Engineer: The target is a GntR family transcriptional regulator from Micrococcales, possibly just one domain of it.

Target sequence: MITLDAADPTPPFEQIRRQLTDEIRSGRLAHGYRLPSVRQLAGDLGIAAGTVARAYAELEQQGLLESSRAGTRVGDIAPIAPEALVAARLYAAALKGLGVGLDDAIRAVRVEWTAAT

Starting minibinder sequence: SRLRFFGADDGDFSAYKQFDGPDGRTYNVLLEYDGEDYDTTVYVDTPDGWEPLQAEPVPLPEDLRLLLEYSDDDDEFDDAFSDWALDLIRELL

Predicted complex (target, then binder):
């Protein structure tokens, strides 16, 4: 599920935090889903336990995880609606076909969002 | 910030807290319980990632272990652990 890219200059704890955020916000990990222990995930990824602990701590600060001695679980966070993700996929495909880069795709959304009211 | 616990179904857990050290650097202290022993590792935050200050983890002192296991006041443990962790950081520098 989580994959670390050693060629990516993003620190491993941020890669973990980002990938889990995406899994939670996309709805692939539902509220109450049980995460592996810090030790288990660190062993699976071949990294220091402190790196996983930092990612978990940041996710808990953001409300994406709920943690205690008894368990670490996905928090009560509404996922992005499936319809919005479908629209985003169609938009991304269209703009990639036009050769539009990610930064301009995001800028275009920001501009049109403001105008649509 | 506060000490954050990350437990598992088997009773193992980790706890994590970040500290500002006396030298202006950030230190990350990880407490791990494996069902038998409590061990503590201090990491310093560097531009290239986290570097452990220790060749081996340091056992949690017995008075802190007893406080963690037998007190129902997690804030009391957090305070006592934090005082000890800052002393540990200073000893490792």
């Amino acid at each position: 599920m989580i994959t670390l890219d050693a060629a990516d200059p993003t620190p491993p704890f941020e890669q973990i935090r980002r990938q889990l955020t995406d899994e939670i916000r996309s709805g692939r990990l539902a509220h109450g889903y049980r995460l592996p222990s810090v030790r288990q995930l660190a062993g699976d990824l071949g990294i220091a336990a402190g790196t996983v602990a930092r990612a978990y701590a940041e996710l808990e600060q953001q409300g994406l995880l709920e943690s205690s001695r008894a368990g670490t679980r996905v928090g009560d966070i509404a996922p992005i609606a499936p319809e919005a993700l479908v629209a985003a996929r169609l938009y991304a495909a269209a703009l990639k076909g036009l050769g539009v880069g990610l930064d301009d795709a995001i800028r275009a959304v920001r501009v049109e969002w403001t105008a649509a009211t | 910030s506060r000490l954050r616990f990350f437990g598992a179904d088997d009773g193992d857990f980790s706890a994590y807290k970040q500290f500002d050290g006396p030298d202006g650097r950030t230190y990350n202290v990880l407490l791990e319980y494996d069902g038998e022993d409590y061990d503590t590792t201090v990491y310093v935050d560097t531009p290239d990632g986290w570097e452990p200050l220790q060749a081996e983890p340091v056992p949690l002192p017995e008075d802190l272990r007893l406080l963690l296991e037998y007190s129902d006041d997690d804030d009391e443990f957090d305070d006592a652990f934090s005082d000890w962790a800052l002393d540990l950081i200073r000893e490792l520098l």

Analyst: All structures and effects here are computed predictions, with none measured by experiment.

Engineer: How does Y16K/L68M compare with the starting design, our reference?

Analyst: It ranks far lower, with no reliable placement on the target. In the reference, binder Tyr16 on strand 2 rests against target Ala53 and Ala57, while binder Leu68 on helix 1 touches target Arg69. A charged lysine probably suits those small nonpolar residues poorly, though Met68 may also contribute.

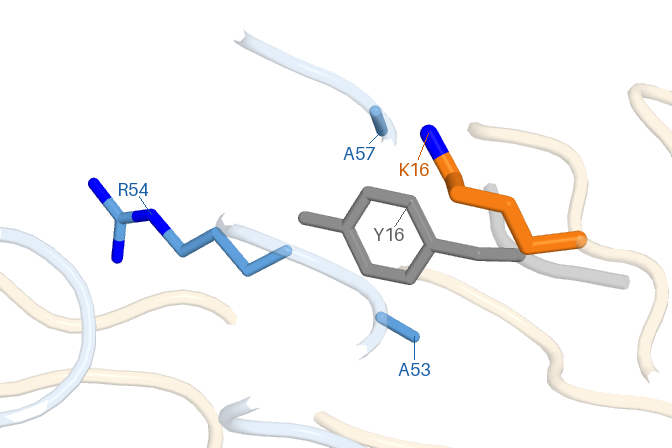
Y16K beside target Ala53, Arg54 and Ala57, with the old side chain gray, the new one orange and target residues blue. The close-ups each come from a single predicted structure, whose polar contacts are dashed; only those that persist from model to model count as bonds in the text.

Engineer: What about F6R/F13Y?

Analyst: This ranks far lower, and its binding mode is uncertain. Binder Phe6, on strand 1, nestles among target Val38, Tyr56, Ala57 and Ser67, whereas Phe13 only grazes target Arg69. Putting a charge into that largely hydrophobic pocket is the likelier problem.

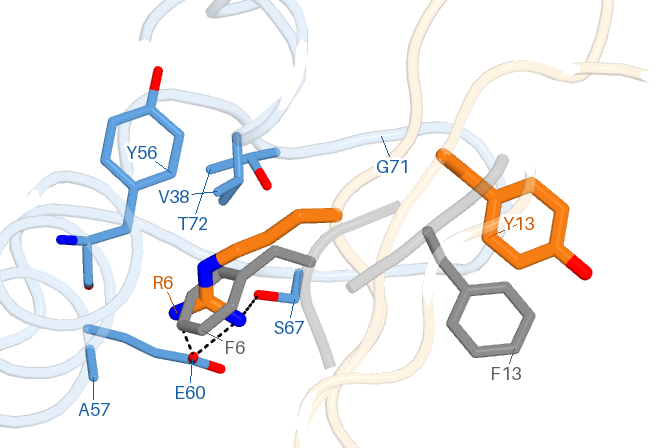
F6R/F13Y with target Val38, Tyr56, Ala57, Glu60, Ser67, Gly71 and Thr72.

Engineer: And F6N/D34E/Y43F/L68V?

Analyst: Far lower, again without a trustworthy complex. Asparagine is too small and polar to reproduce the nonpolar contacts of binder Phe6. That is a plausible cause, but the other substitutions alter binder residues near target Arg39, Gly50 and Arg69, so the blame cannot be assigned.

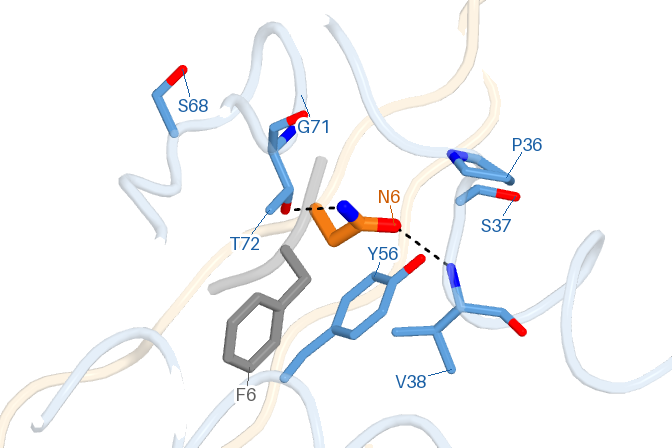
F6N among target Pro36, Ser37, Val38, Tyr56, Ser68, Gly71 and Thr72.

Engineer: Where does L3M/D74E/D78N land?

Analyst: It ranks lower. Of the three original binder residues, only Asp74 on helix 2 has a steady contact, a salt bridge to target Arg69. Glutamate keeps the charge but changes its reach. The variant's placement is too uncertain to say whether that matters.

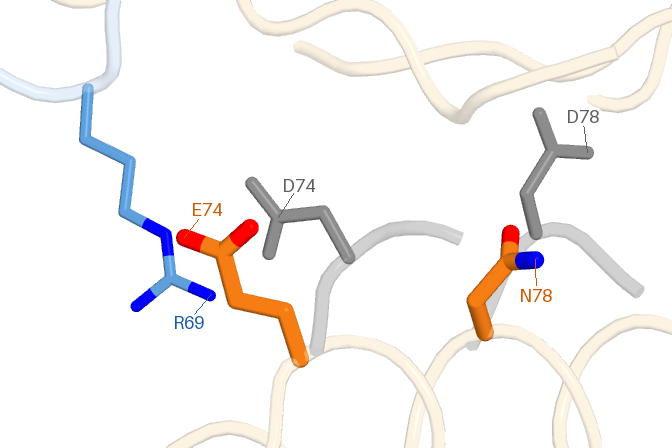
D74E/D78N near target Arg69.

Engineer: How does S14H/Y33F/D34E/Y43Q do?

Analyst: The variant ranks far lower and has no dependable docked structure. Binder Ser14 on strand 2 sits against target Val38, where a polar histidine ring may fit badly. Gln43 also replaces the binder ring lying over target Gly50. Either could contribute.

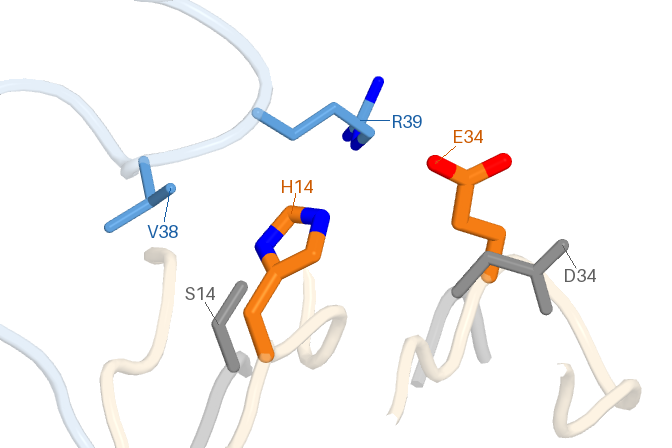
S14H/D34E beside target Val38 and Arg39.

Engineer: What happens with S14A/Y16F/D20L/D74E?

Analyst: It ranks higher and becomes the reference. Binder Ala14 keeps the contact with target Val38, and Phe16 stays on target Ala57, though it leaves Ala53. Each sheds a hydroxyl, which plausibly suits these nonpolar partners. Binder Arg4 and Tyr43 gain hydrogen bonds to the target backbone at Ala57 and Gly50, while Phe6 loses touch with target Val38.

Binder Leu20 makes no lasting contact, and Glu74 gives up the salt bridge to target Arg69, so that bridge appears dispensable. No substitution can be credited alone.

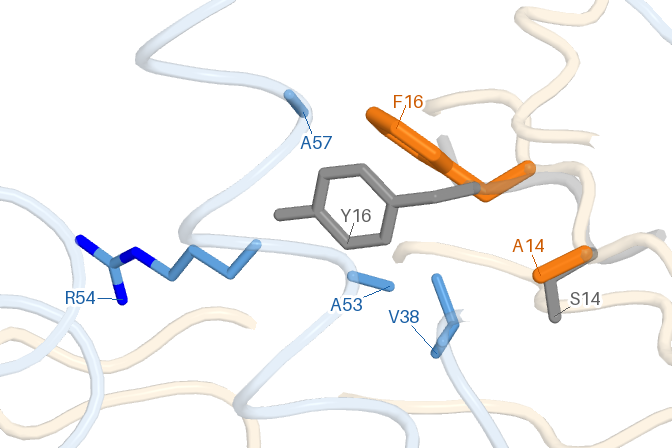
Y16F/S14A with target Val38, Ala53, Arg54 and Ala57.

Engineer: And D12S/D78N on top of that?

Analyst: This ranks higher, so both are carried forward. Binder position 12 only skims the target before and after, and position 78 has no steady partner. Elsewhere, binder Phe5 gains a hydrogen bond through its backbone to target Ser67, and binder Asp34 pairs with target Arg39. Removing two charges from a very acidic binder may help it settle, but the local contacts offer no direct explanation.

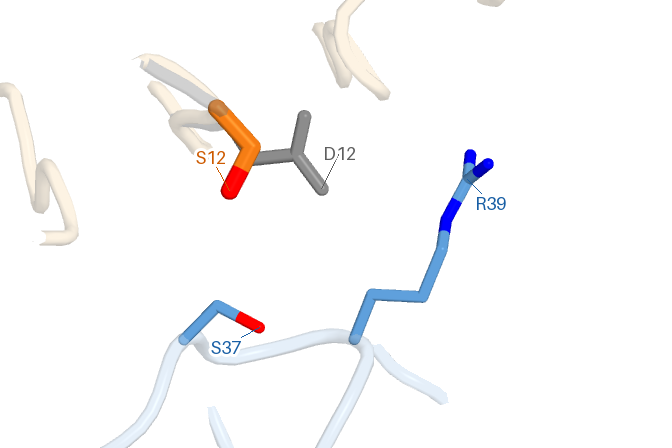
D12S near target Ser37 and Arg39.

Engineer: What does K17V/G35A/D45E give?

Analyst: A design that ranks higher and takes over as the reference. Binder Asp45 on strand 4 reached target Arg54 in the starting design but has since lost that contact. Glu45, one carbon longer, forms the salt bridge again. Binder Val17 and Ala35 make no steady target contacts, although they could help the fold.

Binder Arg4, Phe6 and Phe16 also pick up contacts with target Gln61, Val38 and Ala53, respectively, while a few others go, including backbone hydrogen bonds at binder Arg4 and Gly7. The longer acid is an attractive explanation, but it is not isolated.

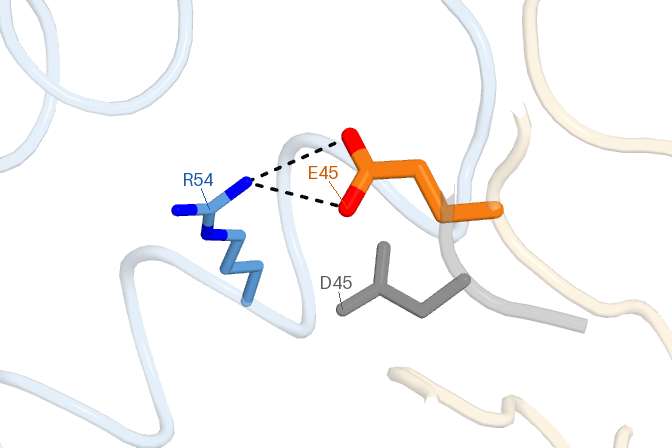
D45E and target Arg54, with the old binder laid onto the new pose.

Engineer: How about G7T/S12Q/F77E/N78Q?

Analyst: It ranks far lower, with no convincing pose. Binder Gly7 pairs backbone to backbone with target Ser68, and a branched threonine could crowd that pairing. On helix 2, the reference has Phe77 lying against target Arg69 and Asn78 now hydrogen bonding to it, so the variant alters two more contacts at once.

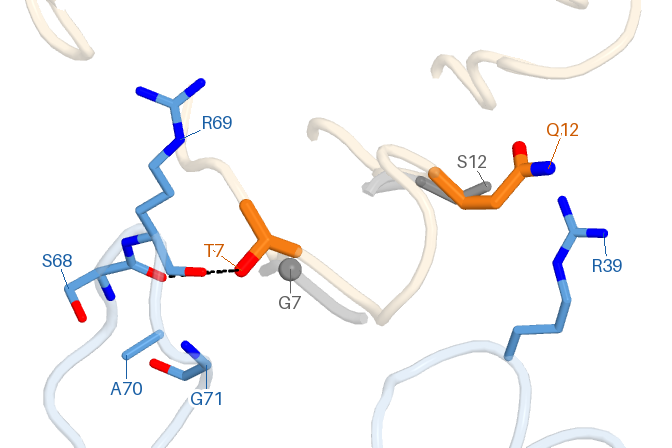
G7T/S12Q with target Arg39, Ser68, Arg69, Ala70 and Gly71.

Engineer: What is the result for D9T/N28E/L68F?

Analyst: Far lower in rank. Binder Asp9, in the loop after strand 1, forms a salt bridge with target Arg34, which neutral Thr9 merely brushes. Binder position 28 stays marginal. Phe68 adds contact with target Arg69, yet binder Phe5 loses contacts with target Ser67 and Ser68. Extra contact at Arg69 apparently cannot offset the losses around strand 1.

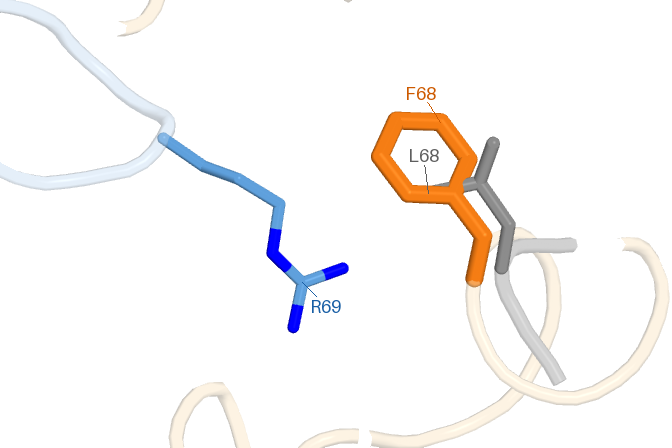
L68F beside target Arg69.

Engineer: And R4Q/F5Y/A14V?

Analyst: It ranks about level, so the reference stays. Binder Arg4 forms a salt bridge with target Glu60. Gln4 replaces this with hydrogen bonds to target Glu60, Gln61 and the Ala57 backbone, which may compensate. Binder Tyr5 preserves the phenylalanine's contacts along target Ser67 to Arg69, and Val14 still meets target Val38.

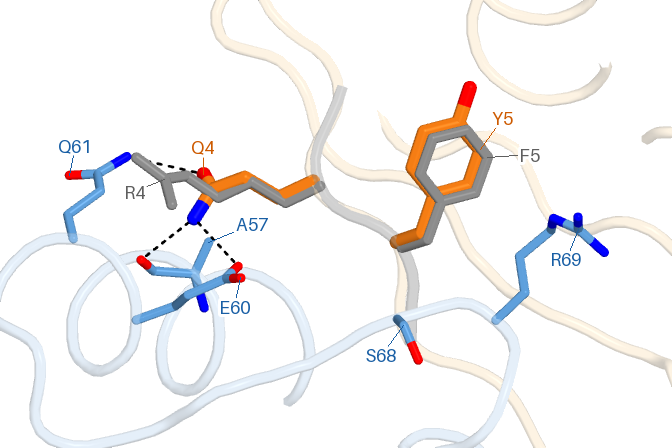
R4Q/F5Y with target Ala57, Glu60, Gln61, Ser68 and Arg69.

Engineer: Where does A8V/F16Y/E32D/N78E fall?

Analyst: This variant ranks far lower and cannot be placed with confidence. Tyr16 returns a hydroxyl to the binder ring covering target Ala53, Arg54 and Ala57, but the starting design docks with that tyrosine, so it is an unlikely sole cause. Binder Val8 adds bulk beside the paired strand, Asp32 shortens a peripheral side chain, and Glu78 replaces a hydrogen bond partner of target Arg69. Their effects cannot be separated.

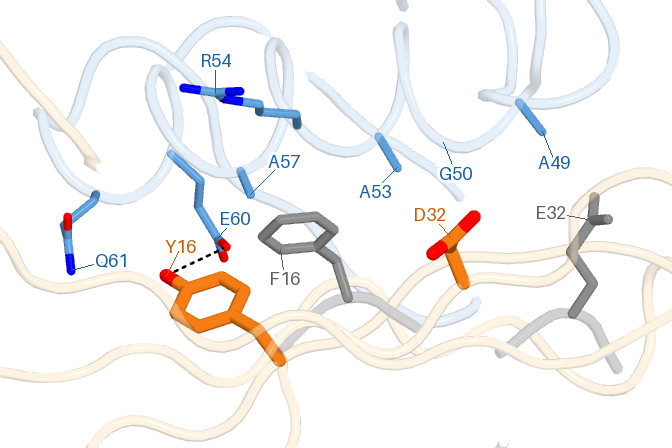
F16Y/E32D with target Ala49, Gly50, Ala53, Arg54, Ala57, Glu60 and Gln61.

Engineer: How does R4Y/E45K/W50H/F77Q fare?

Analyst: It ranks far lower. Binder Tyr4 touches target Glu60 without a salt bridge, although binder Arg2 supplies one. Lys45 loses the bridge to target Arg54 and probably repels it. On binder strand 5, Trp50 covers target Ala48 and Gly50 and hydrogen bonds to Thr51, whereas the smaller histidine keeps only Gly50. Binder Gln77 still engages target Arg69, so the losses at 45 and 50 look more suspect.

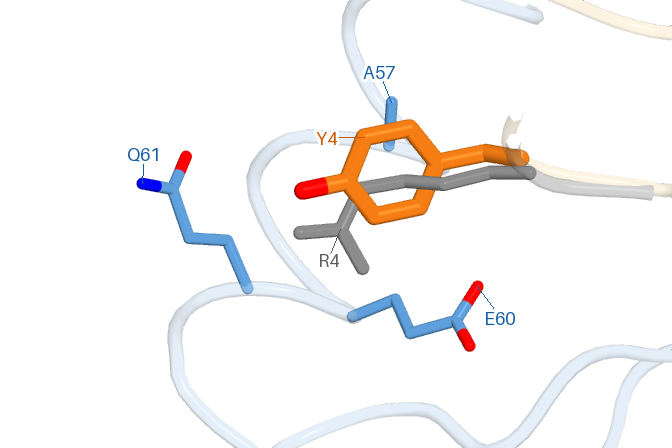
R4Y beside target Ala57, Glu60 and Gln61.

Engineer: What about D9R/Y33R/E45D?

Analyst: Far lower, with the binding mode unresolved. Binder Arg9 puts a positive charge where aspartate pairs with target Arg34, and Arg33 adds another near target Arg39. Repulsion is a reasonable inference. Binder Asp45 may also fall short of target Arg54, though earlier references dock with it.

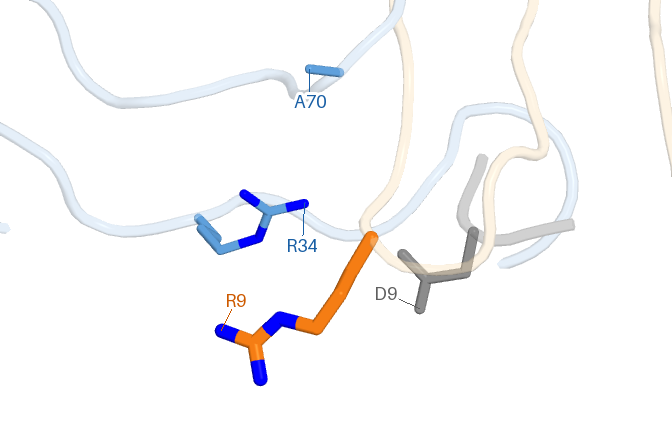
D9R near target Arg34 and Ala70.

Engineer: And R4S/A8H/W50L?

Analyst: That ranks far lower and yields no credible arrangement. Binder Ser4 is probably too short to reach target Glu60 and Gln61 as arginine and glutamine do. Leu50 lacks tryptophan's broad ring and its hydrogen bond donor, and His8 enlarges a small binder residue near target Ser37. Any of them could matter.

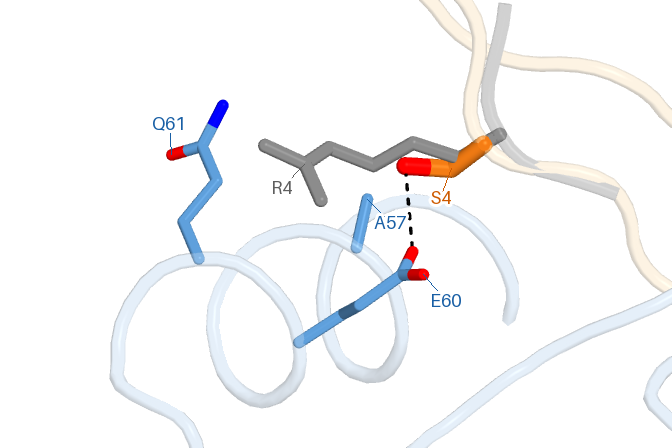
R4S with target Ala57, Glu60 and Gln61.

Engineer: What comes of A14L/P59S/E74D?

Analyst: It ranks lower. Binder Leu14 reaches past target Val38 to Arg39, and Asp74 regains its salt bridge with target Arg69, while Ser59 stays clear of the interface. However, binder Phe5, Asp9 and Leu30 lose contacts with target Ser67, Arg34 and Ala49, respectively. The larger leucine may nudge the binder out of position, outweighing the gains.

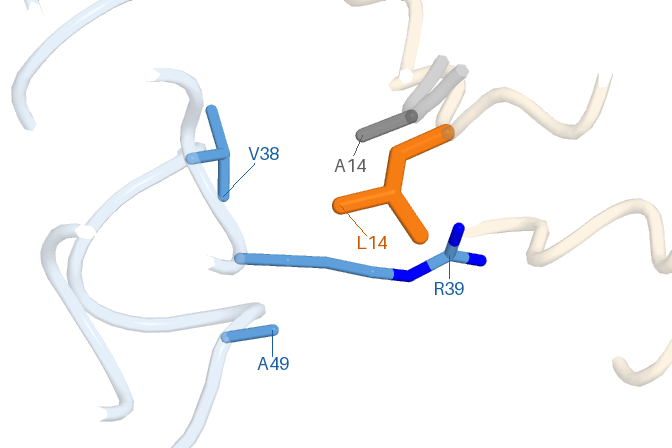
A14L beside target Val38, Arg39 and Ala49.

Engineer: How does E51V/E91R compare?

Analyst: Its rank is essentially unchanged, and the reference stands. Neither binder position, on strand 5 and helix 2, holds a target contact before or after, which fits the lack of effect.

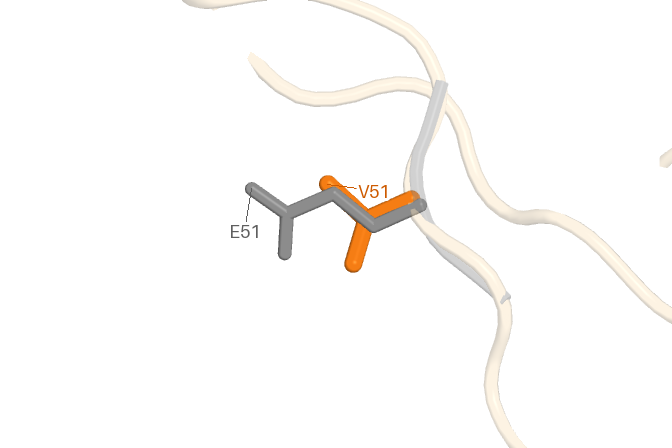
E51V, with no target residue close enough to be drawn.

Engineer: Which design is best overall?

Analyst: The one combining S14A/Y16F/D20L/D74E, D12S/D78N and K17V/G35A/D45E. It ranks far higher than the start, and its interface is predicted with confidence.

Final sequence: SRLRFFGADDGSFAAFVQFLGPDGRTYNVLLEYDAEDYDTTVYVETPDGWEPLQAEPVPLPEDLRLLLEYSDDEDEFNDAFSDWALDLIRELL

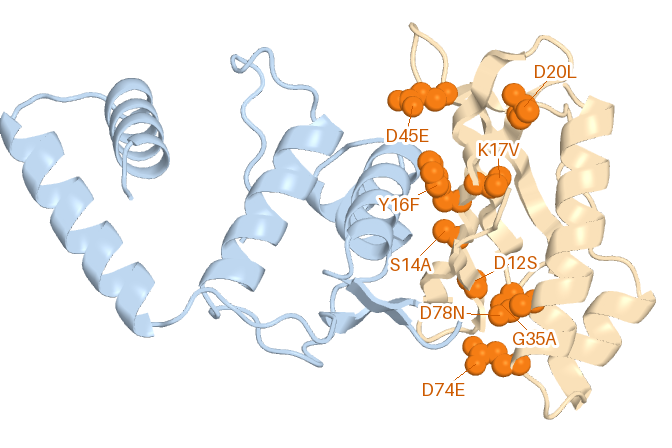
The final complex, with the target pale blue, the binder pale orange and side chains that differ from the start as orange spheres.

Engineer: What does this target want from a binder?

Analyst: The predictions favor a strand that pairs with the target at Ser67 and Ser68, with an aromatic residue at binder position 5 and glycine at 7. They also favor a nonpolar center: binder Phe6 in the pocket by target Val38 and Tyr56, alanine or valine at 14, and Phe16 over target Ala53 and Ala57. Binder Leu30 and Trp50 cover the target's small residues from Ala48 to Gly50.

Around that center, the favored binder residues are Asp9 facing target Arg34, Glu45 facing target Arg54, and a long polar side chain, arginine or glutamine, at 4 facing target Glu60. Binder Phe13, Phe77 and Asn78 surround target Arg69, where a salt bridge appears optional.

Since the substitutions come in groups, the warnings are inferences. The predictions discourage charged or small polar residues at binder positions 6 and 16, bulky ones at 7, 8 and 14, smaller replacements for Trp50, and positive charges opposite the target's arginines.